The target was a PIN domain-containing protein from Actinomycetes, possibly a single domain of the full protein. Its binding site combined helical surfaces with the adjoining loops, and the binder was a 121-residue nanobody.

Target sequence: MLLDTHALLWLATDDDRLGPRSRARIAEAPRVHYSAVSISEIVIKHMLGRIDLPGGDRFPEVFAQMGLVELPFTSRHANALREEPELARRDPFDRFVLAQSFADGMPLLSADRALLELGRTWVHDARA

Starting nanobody sequence: QVQLVESGGGLVQPGGSLRLSCAASGRDFSYYYMNWVRQPPGKGLEWVSGISRKGKYPTYADSVEGRFTIIRDNDKKMVYLQMTSLKTEDTAVYYCAKGFRFLILRGAAYEGQGTQVTVSS

Backbone model:
């Protein structure tokens, strides 16, 4: 299972926006991954003054300490962007995470409405 | 590095109560998801309960839901399991463990000696 950036942040901060079905999916999954792309998004938002780093000086190691597994972003993941041409004008971070989930055959837990509206069977609403 | 020491087990009658404790040492305790698992006599490990980093989201196996309560205290580096309405099938060695339950059930994540709970008349 792969988390998008919002789901990752909500899990790490015990935030209520991560819904009860999503918490159950995470608890039952064989492995729960976060993307290296999400690390980049969090760092950029932090540099812009929009969020604090989860775990403070333990960022980004805090996610592995929680028991999550990093998913590196590879050229194979990048090439999978071609599978969703209608997202070409969308924010790149959400597109990269979706491409990883497709390329690796992983369920994706996402809070992004544009990703959810695609109706893909492996993309689940993080708020549910 | 985190070290885990379980305590509070004992012999109780069916319907009784016990509170198990898990004392953690070392830094970074507050970053771990924490769990209780148990090993019944002659059987493999069974996940019992888990709790999120800040203690807000407890989870329970179906067999214990409504009878057991997991709590953590990050300031004291403690995890507790309050057990009530105990049954003979709750007899096991109980361990606390860090991480998500899948890795624990593969035998990777517990390090303590455990604490024996025996429920018999």
């Amino acid at each position: 299972m792969l988390l998008d950036t919002h789901a990752l942040l909500w899990l790490a901060t015990d935030d209520d926006r991560l819904g009860p079905r999503s918490r159950a999916r995470i608890a039952e999954a064989p492995r729960v991954h976060y993307s290296a792309v999400s690390i980049s998004e969090i760092v950029i938002k932090h540099m812009l003054g929009r969020i604090d780093l989860p775990g403070g000086d333990r960022f980004p190691e805090v996610f592995a300490q929680m028991g999550l597994v990093e998913l590196p972003f590879t050229s194979r993941h990048a090439n999978a962007l071609r599978e969703e041409p209608e997202l070409a004008r969308r924010d790149p971070f959400d597109r990269f995470v979706l491409a990883q989930s497709f390329a690796d055959g992983m369920p994706l837990l996402s809070a992004d409405r544009a990703l959810l509206e695609l109706g893909r069977t492996w993309v689940h609403d993080a708020r549910a | 590095q985190v070290q885990l020491v379980e305590s509070g087990g004992g012999l109780v009658q069916p319907g009784g109560s016990l509170r198990l404790s898990c004392a953690a040492s070392g830094r970074d305790f507050s970053y771990y998801y924490m769990n209780w698992v148990r090993q019944p006599p002659g059987k493999g490990l069974e996940w019992v309960s888990g709790i999120s980093r800040k203690g807000k989201y407890p989870t329970y196996a179906d067999s214990v839901e409504g009878r057991f309560t997991i709590i953590r205290d990050n300031d004291k580096k403690m995890v507790y399991l309050q057990m009530t309405s105990l049954k003979t099938e709750d007899t096991a060695v109980y361990y606390c463990a860090k991480g998500f339950r899948f890795l624990i059930l593969r035998g990777a994540a517990y390090e303590g000696q455990g604490t024996q709970v025996t429920v018999s008349s």

Residues were numbered sequentially along each chain, not by an antibody scheme. The site spanned parts of target segments L11–D16, R23–P30 and P54–L68. Each trial was built on, and compared with, the best design so far, termed the working design. All structures and binding outcomes were computed, and none was tested experimentally.

Trial 1 introduced R53H+Y57Q. Binder R53 had hydrogen-bonded to the backbone of target A12 and rested against M66, while binder Y57 had lain against target D14 and R23 and hydrogen-bonded to D16. For this variant, predicted affinity fell sharply relative to the working design. No reliable binding arrangement emerged, so neither mutation could be blamed individually, and both were discarded.

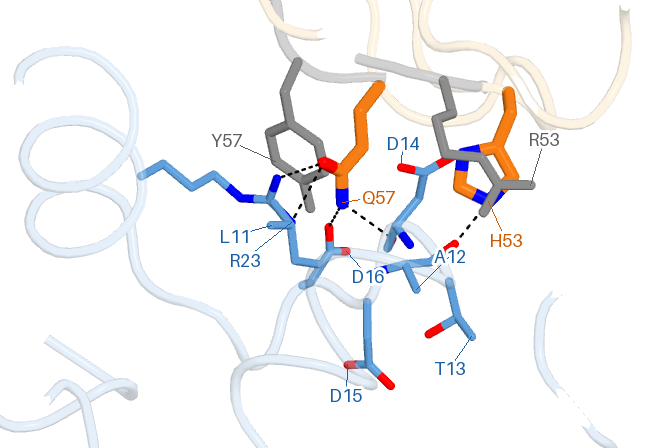
R53H+Y57Q near target A12, D14, D16 and R23, with old side chains in gray, new ones in orange and target residues in blue. Here and below, any dashes link polar atoms that lie close in one sampled model; the text goes by what most predictions agree on, which may be fewer bonds.

Trial 2 combined R53H+Y57N+F102P, altering the same two positions along with binder F102, which had contacted target A29 and P30. In silico, affinity declined steeply relative to the working design. The nanobody again could not be placed with confidence. Removing two aromatic contacts or constraining the backbone with proline may have contributed, and the set was dropped.

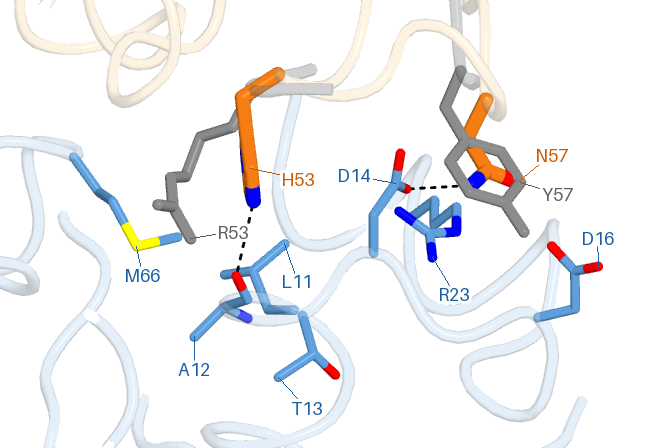
R53H+Y57N near target A12, D14, D16, R23 and M66.

Trial 3 applied R27Q+G55P+F100S. Binder R27 had sat near the like-charged target R58, binder G55 had grazed target D14, and binder F100 had nestled against target I26, M66, G67 and L68. Benchmarked against the working design, the variant ranked far lower for predicted binding and was rejected. Its placement was uncertain. A small, polar serine plausibly suited that nonpolar patch poorly, although proline could also have distorted its own loop.

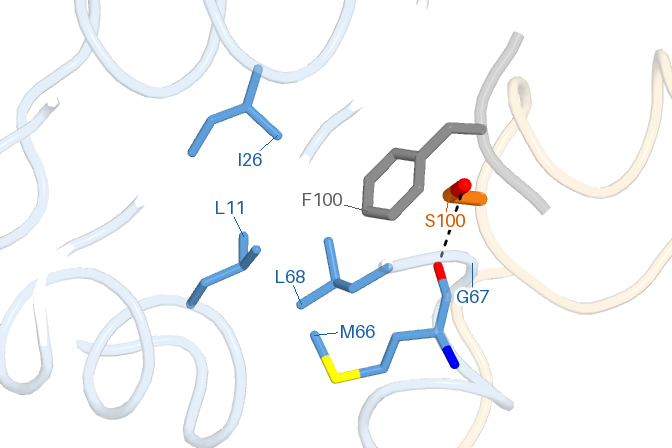
F100S beside target L11, I26, M66, G67 and L68.

Trial 4 made the single mutation F100M, replacing the ring that faced target I26 and M66–L68. Modeled binding was essentially flat versus the working design, which stayed unchanged. Methionine retained only the contact with target G67, suggesting that the ring's broader contacts were dispensable when another hydrophobic side chain took its place.

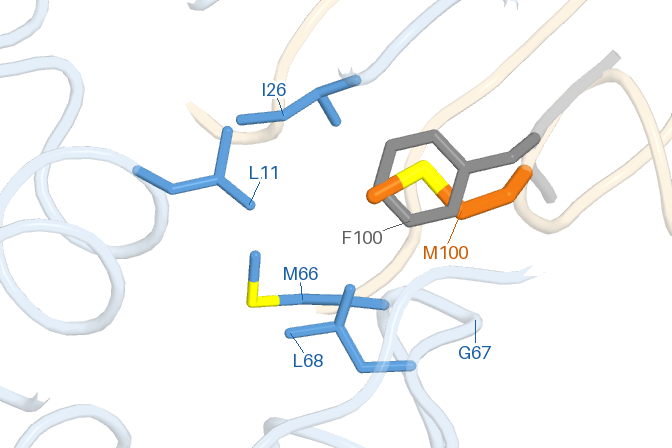
F100M beside target I26, M66, G67 and L68.

Trial 5 introduced G99A+R101E. Binder G99 had only brushed target M66, and binder R101 had made marginal contact with target A27 and E28. With these mutations applied, binding was expected to be greatly reduced, and neither was kept. No dependable complex was obtained. Glutamate may have been repelled by target E28, or the binder loop may have needed glycine's flexibility.

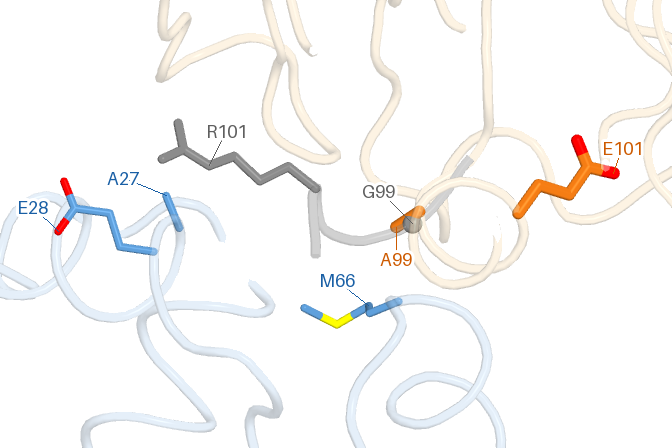
G99A+R101E laid onto the earlier design's pose, near target A27, E28 and M66.

Trial 6 tested R53V, removing the arginine that reached target M66 and the A12 backbone. Predicted affinity rose relative to the working design. Binder V53 formed a hydrogen bond through its backbone to target D14, and binder D28 gained packing against target R58. The compact side chain may have let the loop settle more favorably. This variant became the working design.

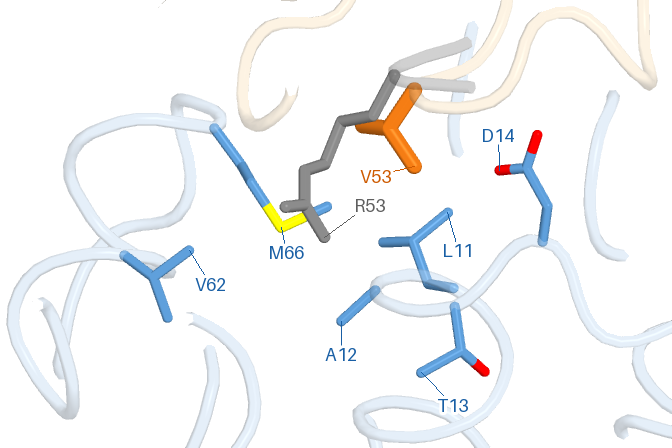
R53V near target L11, A12, D14 and M66.

Trial 7 made F100L at the binder position facing target I26 and M66–L68. In silico, affinity was on par with the working design, so F100 remained. Leucine contacted target L68 and formed a main-chain hydrogen bond with the M66 backbone. As with methionine, a sizeable nonpolar residue appeared to be an adequate substitute.

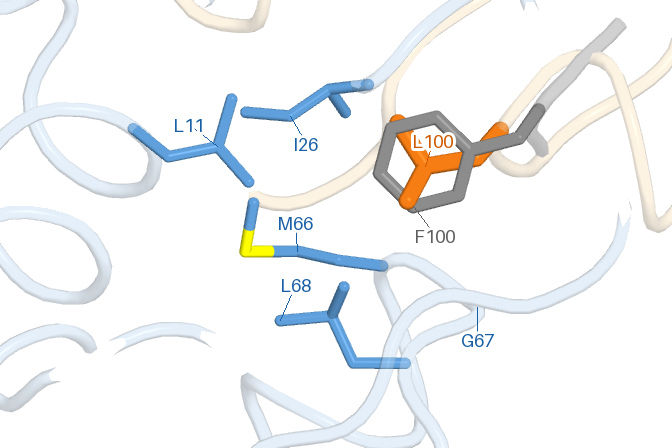
F100L beside target I26, M66, G67 and L68.

Trial 8 combined Y31F+Y32F+V53R. Binder Y31 had contacted target G55, R58 and V62 and hydrogen-bonded to the backbone of that glycine; binder Y32 had leaned on target Q65, and the binder V53 backbone had bonded to target D14. Against the working design, the variant ranked lower for predicted binding and was set aside. Both phenylalanines preserved the packing, but F31 lacked the hydrogen bond. Binder R53 returned to target A12 and M66, and binder K56 lost a backbone hydrogen bond to target D14. The missing Y31 hydroxyl and the restored arginine were both plausible causes.

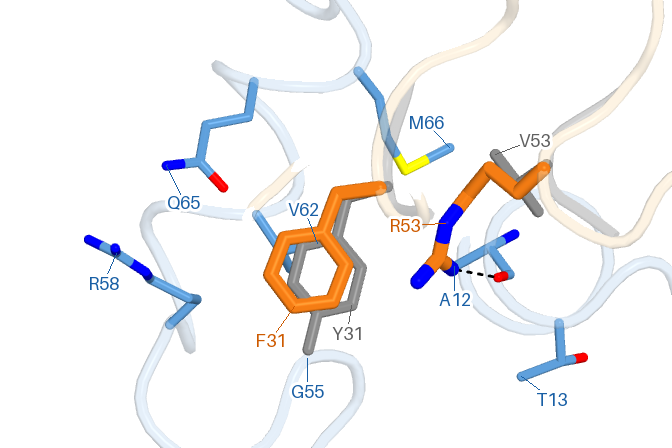
Y31F+V53R near target A12, G55, R58, V62 and M66.

Trial 9 applied Y32R+G99V, where binder Y32 had met target Q65 and binder G99 had skimmed target M66. Computed binding was down versus the working design, and the pair was discarded. Binder R32 still touched target Q65, whereas V99 made no persistent target contact. These contacts did not explain the decline, although it was consistent with a preference for glycine at position 99.

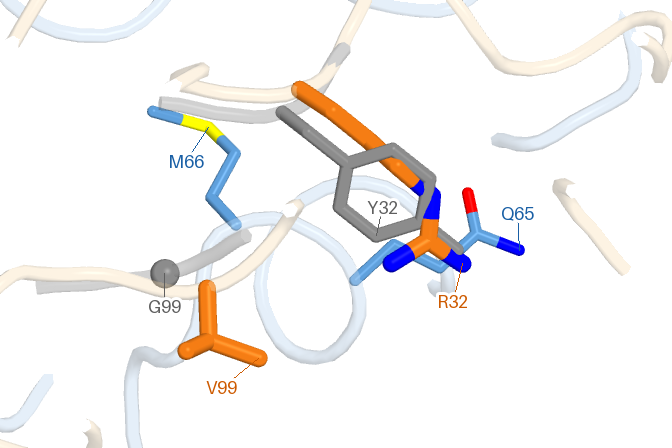
Y32R+G99V beside target Q65 and M66.

Trial 10 tested L103Y, at a binder position only lightly in contact with target G67. With this mutation applied, binding was predicted to be roughly maintained. Tyrosine reached target R31 and G67 and hydrogen-bonded to the backbone of target V32. The added contacts brought no evident benefit, and L103 was retained.

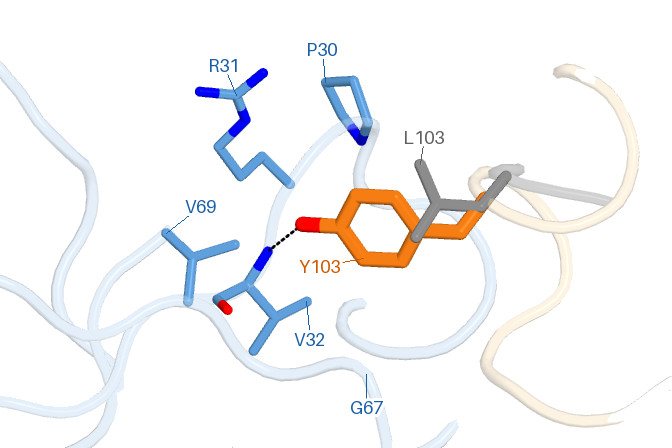
L103Y near target P30, R31, V32 and G67.

Trial 11 introduced D28L+Y32F+V53P. Binder D28 had formed a salt bridge with target R58, Y32 had contacted target Q65, and V53 had made its backbone hydrogen bond to target D14. For this variant, predicted affinity rose above that of the working design. Binder L28 lay against target R58, V62 and Q65, F32 kept the Q65 contact, and P53 only grazed target L11 and D14. Binder Y31 exchanged target R58 for P54 and M66, while binder Y33 gained a hydrogen bond to target R23 and, like binder F100, lost contact with M66. Leucine's broader nonpolar packing may have outweighed the salt bridge, and proline may have stiffened its loop, but their effects were not separated. All three mutations were carried forward.

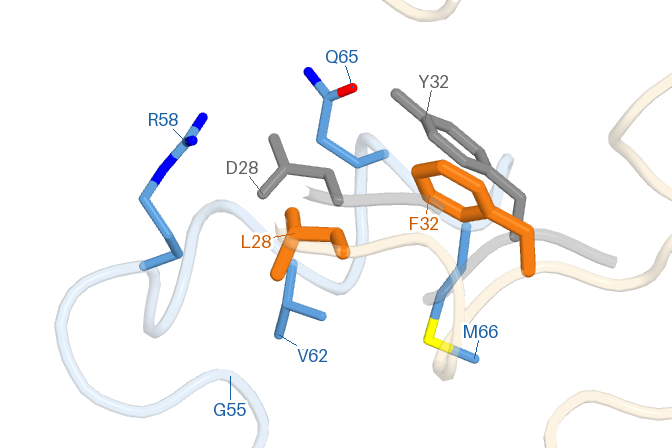
D28L+Y32F near target R58, V62 and Q65.

Trial 12 combined L28I+Y57W. Binder L28 had touched target R58, V62 and Q65, and binder Y57 had engaged target D14, D16 and R23. In silico, affinity declined sharply relative to the working design, which was retained. Isoleucine kept the same partners, but tryptophan shifted to target P20 and R23, abandoning D14 and D16. New contacts elsewhere, from binder Y31 to target A12 and a salt bridge from binder R101 to target E28, did not compensate. The larger ring may have fitted poorly, though isoleucine's branching could also have mattered.

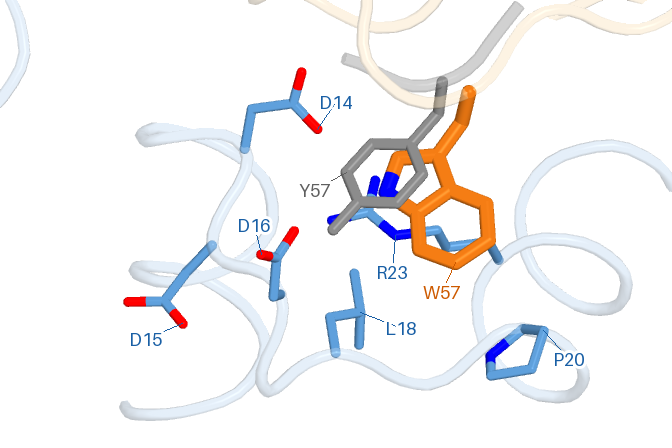
Y57W near target D14, D16, P20 and R23.

Trial 13 repeated L103Y on the updated working design, where the leucine had brushed target P30 and G67. The variant ranked about equally for predicted binding and was not adopted. Tyrosine rested against target P30 and R31, while binder Y33 lost its hydrogen bond to target R23. This position again seemed peripheral.

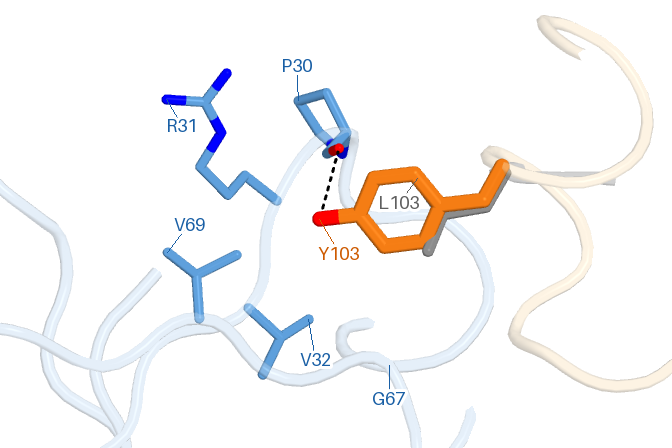
L103Y beside target P30, R31, G67 and V69.

Trial 14 made L28T, replacing the leucine that spanned target R58, V62 and Q65. Modeled binding was far down versus the working design, and the mutation was rejected. The complex could not be modeled with confidence. Threonine presumably offered neither leucine's nonpolar reach nor the charge with which the original aspartate had paired with target R58.

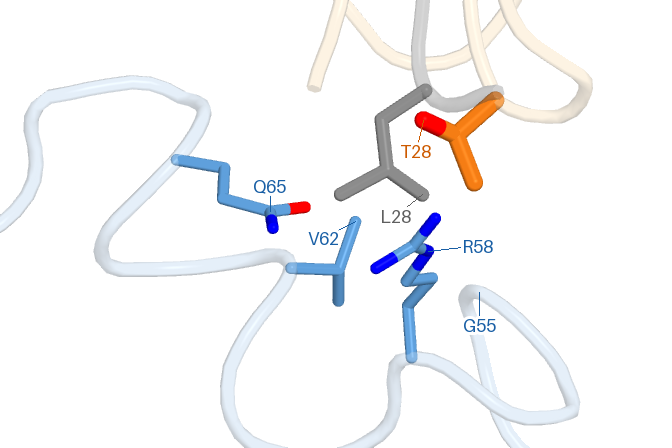
L28T near target G55, R58, V62 and Q65.

Trial 15 applied Y57F+F102M. Binder Y57 had lain against target D14 and R23 and hydrogen-bonded to D16, and binder F102 had contacted target P30. With both mutations applied, binding was expected to be enhanced over the working design. Binder F57 touched target D14, D16 and R23 without the hydrogen bond, and binder K56 lost its salt bridge to D16. Binder M102 contacted target E28 and A29 and made a main-chain hydrogen bond with the target A27 backbone. The tyrosine hydroxyl thus appeared dispensable, and flexible methionine may have eased the backbone pairing, although neither mutation was tested alone. Both were kept.

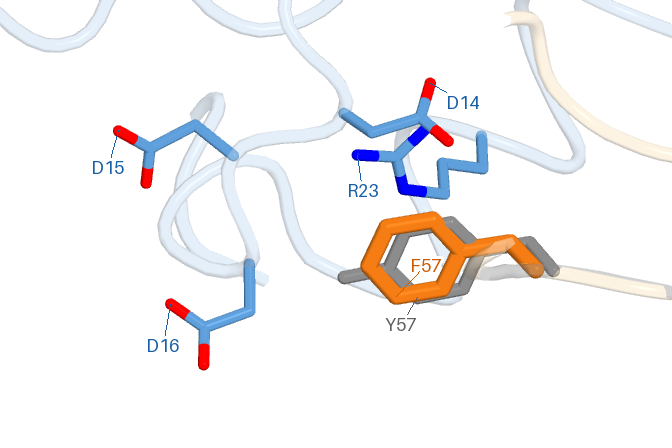
Y57F beside target D14, D15, D16 and R23.

The best design overall came from trial 15 and carried D28L+Y32F+R53P+Y57F+F102M relative to the start. It ranked far above the starting nanobody for predicted binding, and its interface was modeled with moderate confidence.

Final nanobody sequence: QVQLVESGGGLVQPGGSLRLSCAASGRLFSYFYMNWVRQPPGKGLEWVSGISPKGKFPTYADSVEGRFTIIRDNDKKMVYLQMTSLKTEDTAVYYCAKGFRMLILRGAAYEGQGTQVTVSS

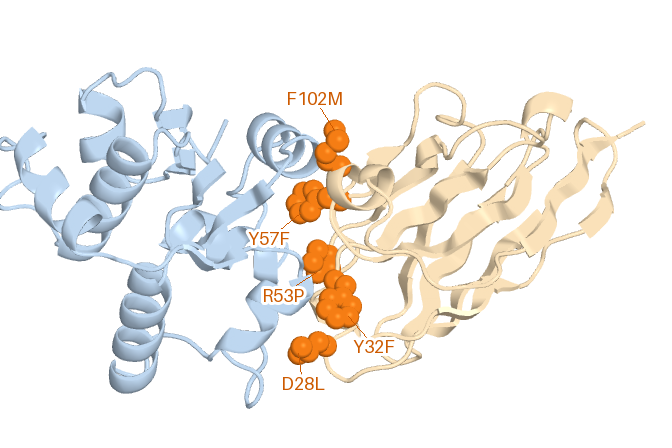
The whole final complex, with the target in pale blue, the binder in pale orange and side chains that differ from the start as orange spheres.

Taken together, the predictions favored a binder that engaged three patches. Around target R58, V62 and Q65, they favored leucine at binder position 28, with Y31 hydrogen-bonding to the target G55 backbone and an aromatic ring at binder position 32. Around target D14, the interface rested on hydrogen bonds from binder S52 and the backbone of residues 54–56, with binder Y33 reaching target L11 and R23. Here the preferred designs had a compact valine or proline at position 53 and a phenylalanine-sized ring at 57. Along target I26–A29, G67 and L68, phenylalanine, leucine and methionine served comparably at binder position 100, the best design had methionine at 102, and tyrosine at 103 added no clear benefit.

The predictions most directly disfavored threonine at binder position 28 and, relative to valine, arginine at 53. They also argued against histidine at 53, amide side chains or tryptophan at 57, serine at 100, glutamate at 101, proline at 55 or 102, replacement of G99 and removal of the Y31 hydroxyl, although each of these was seen only alongside other mutations.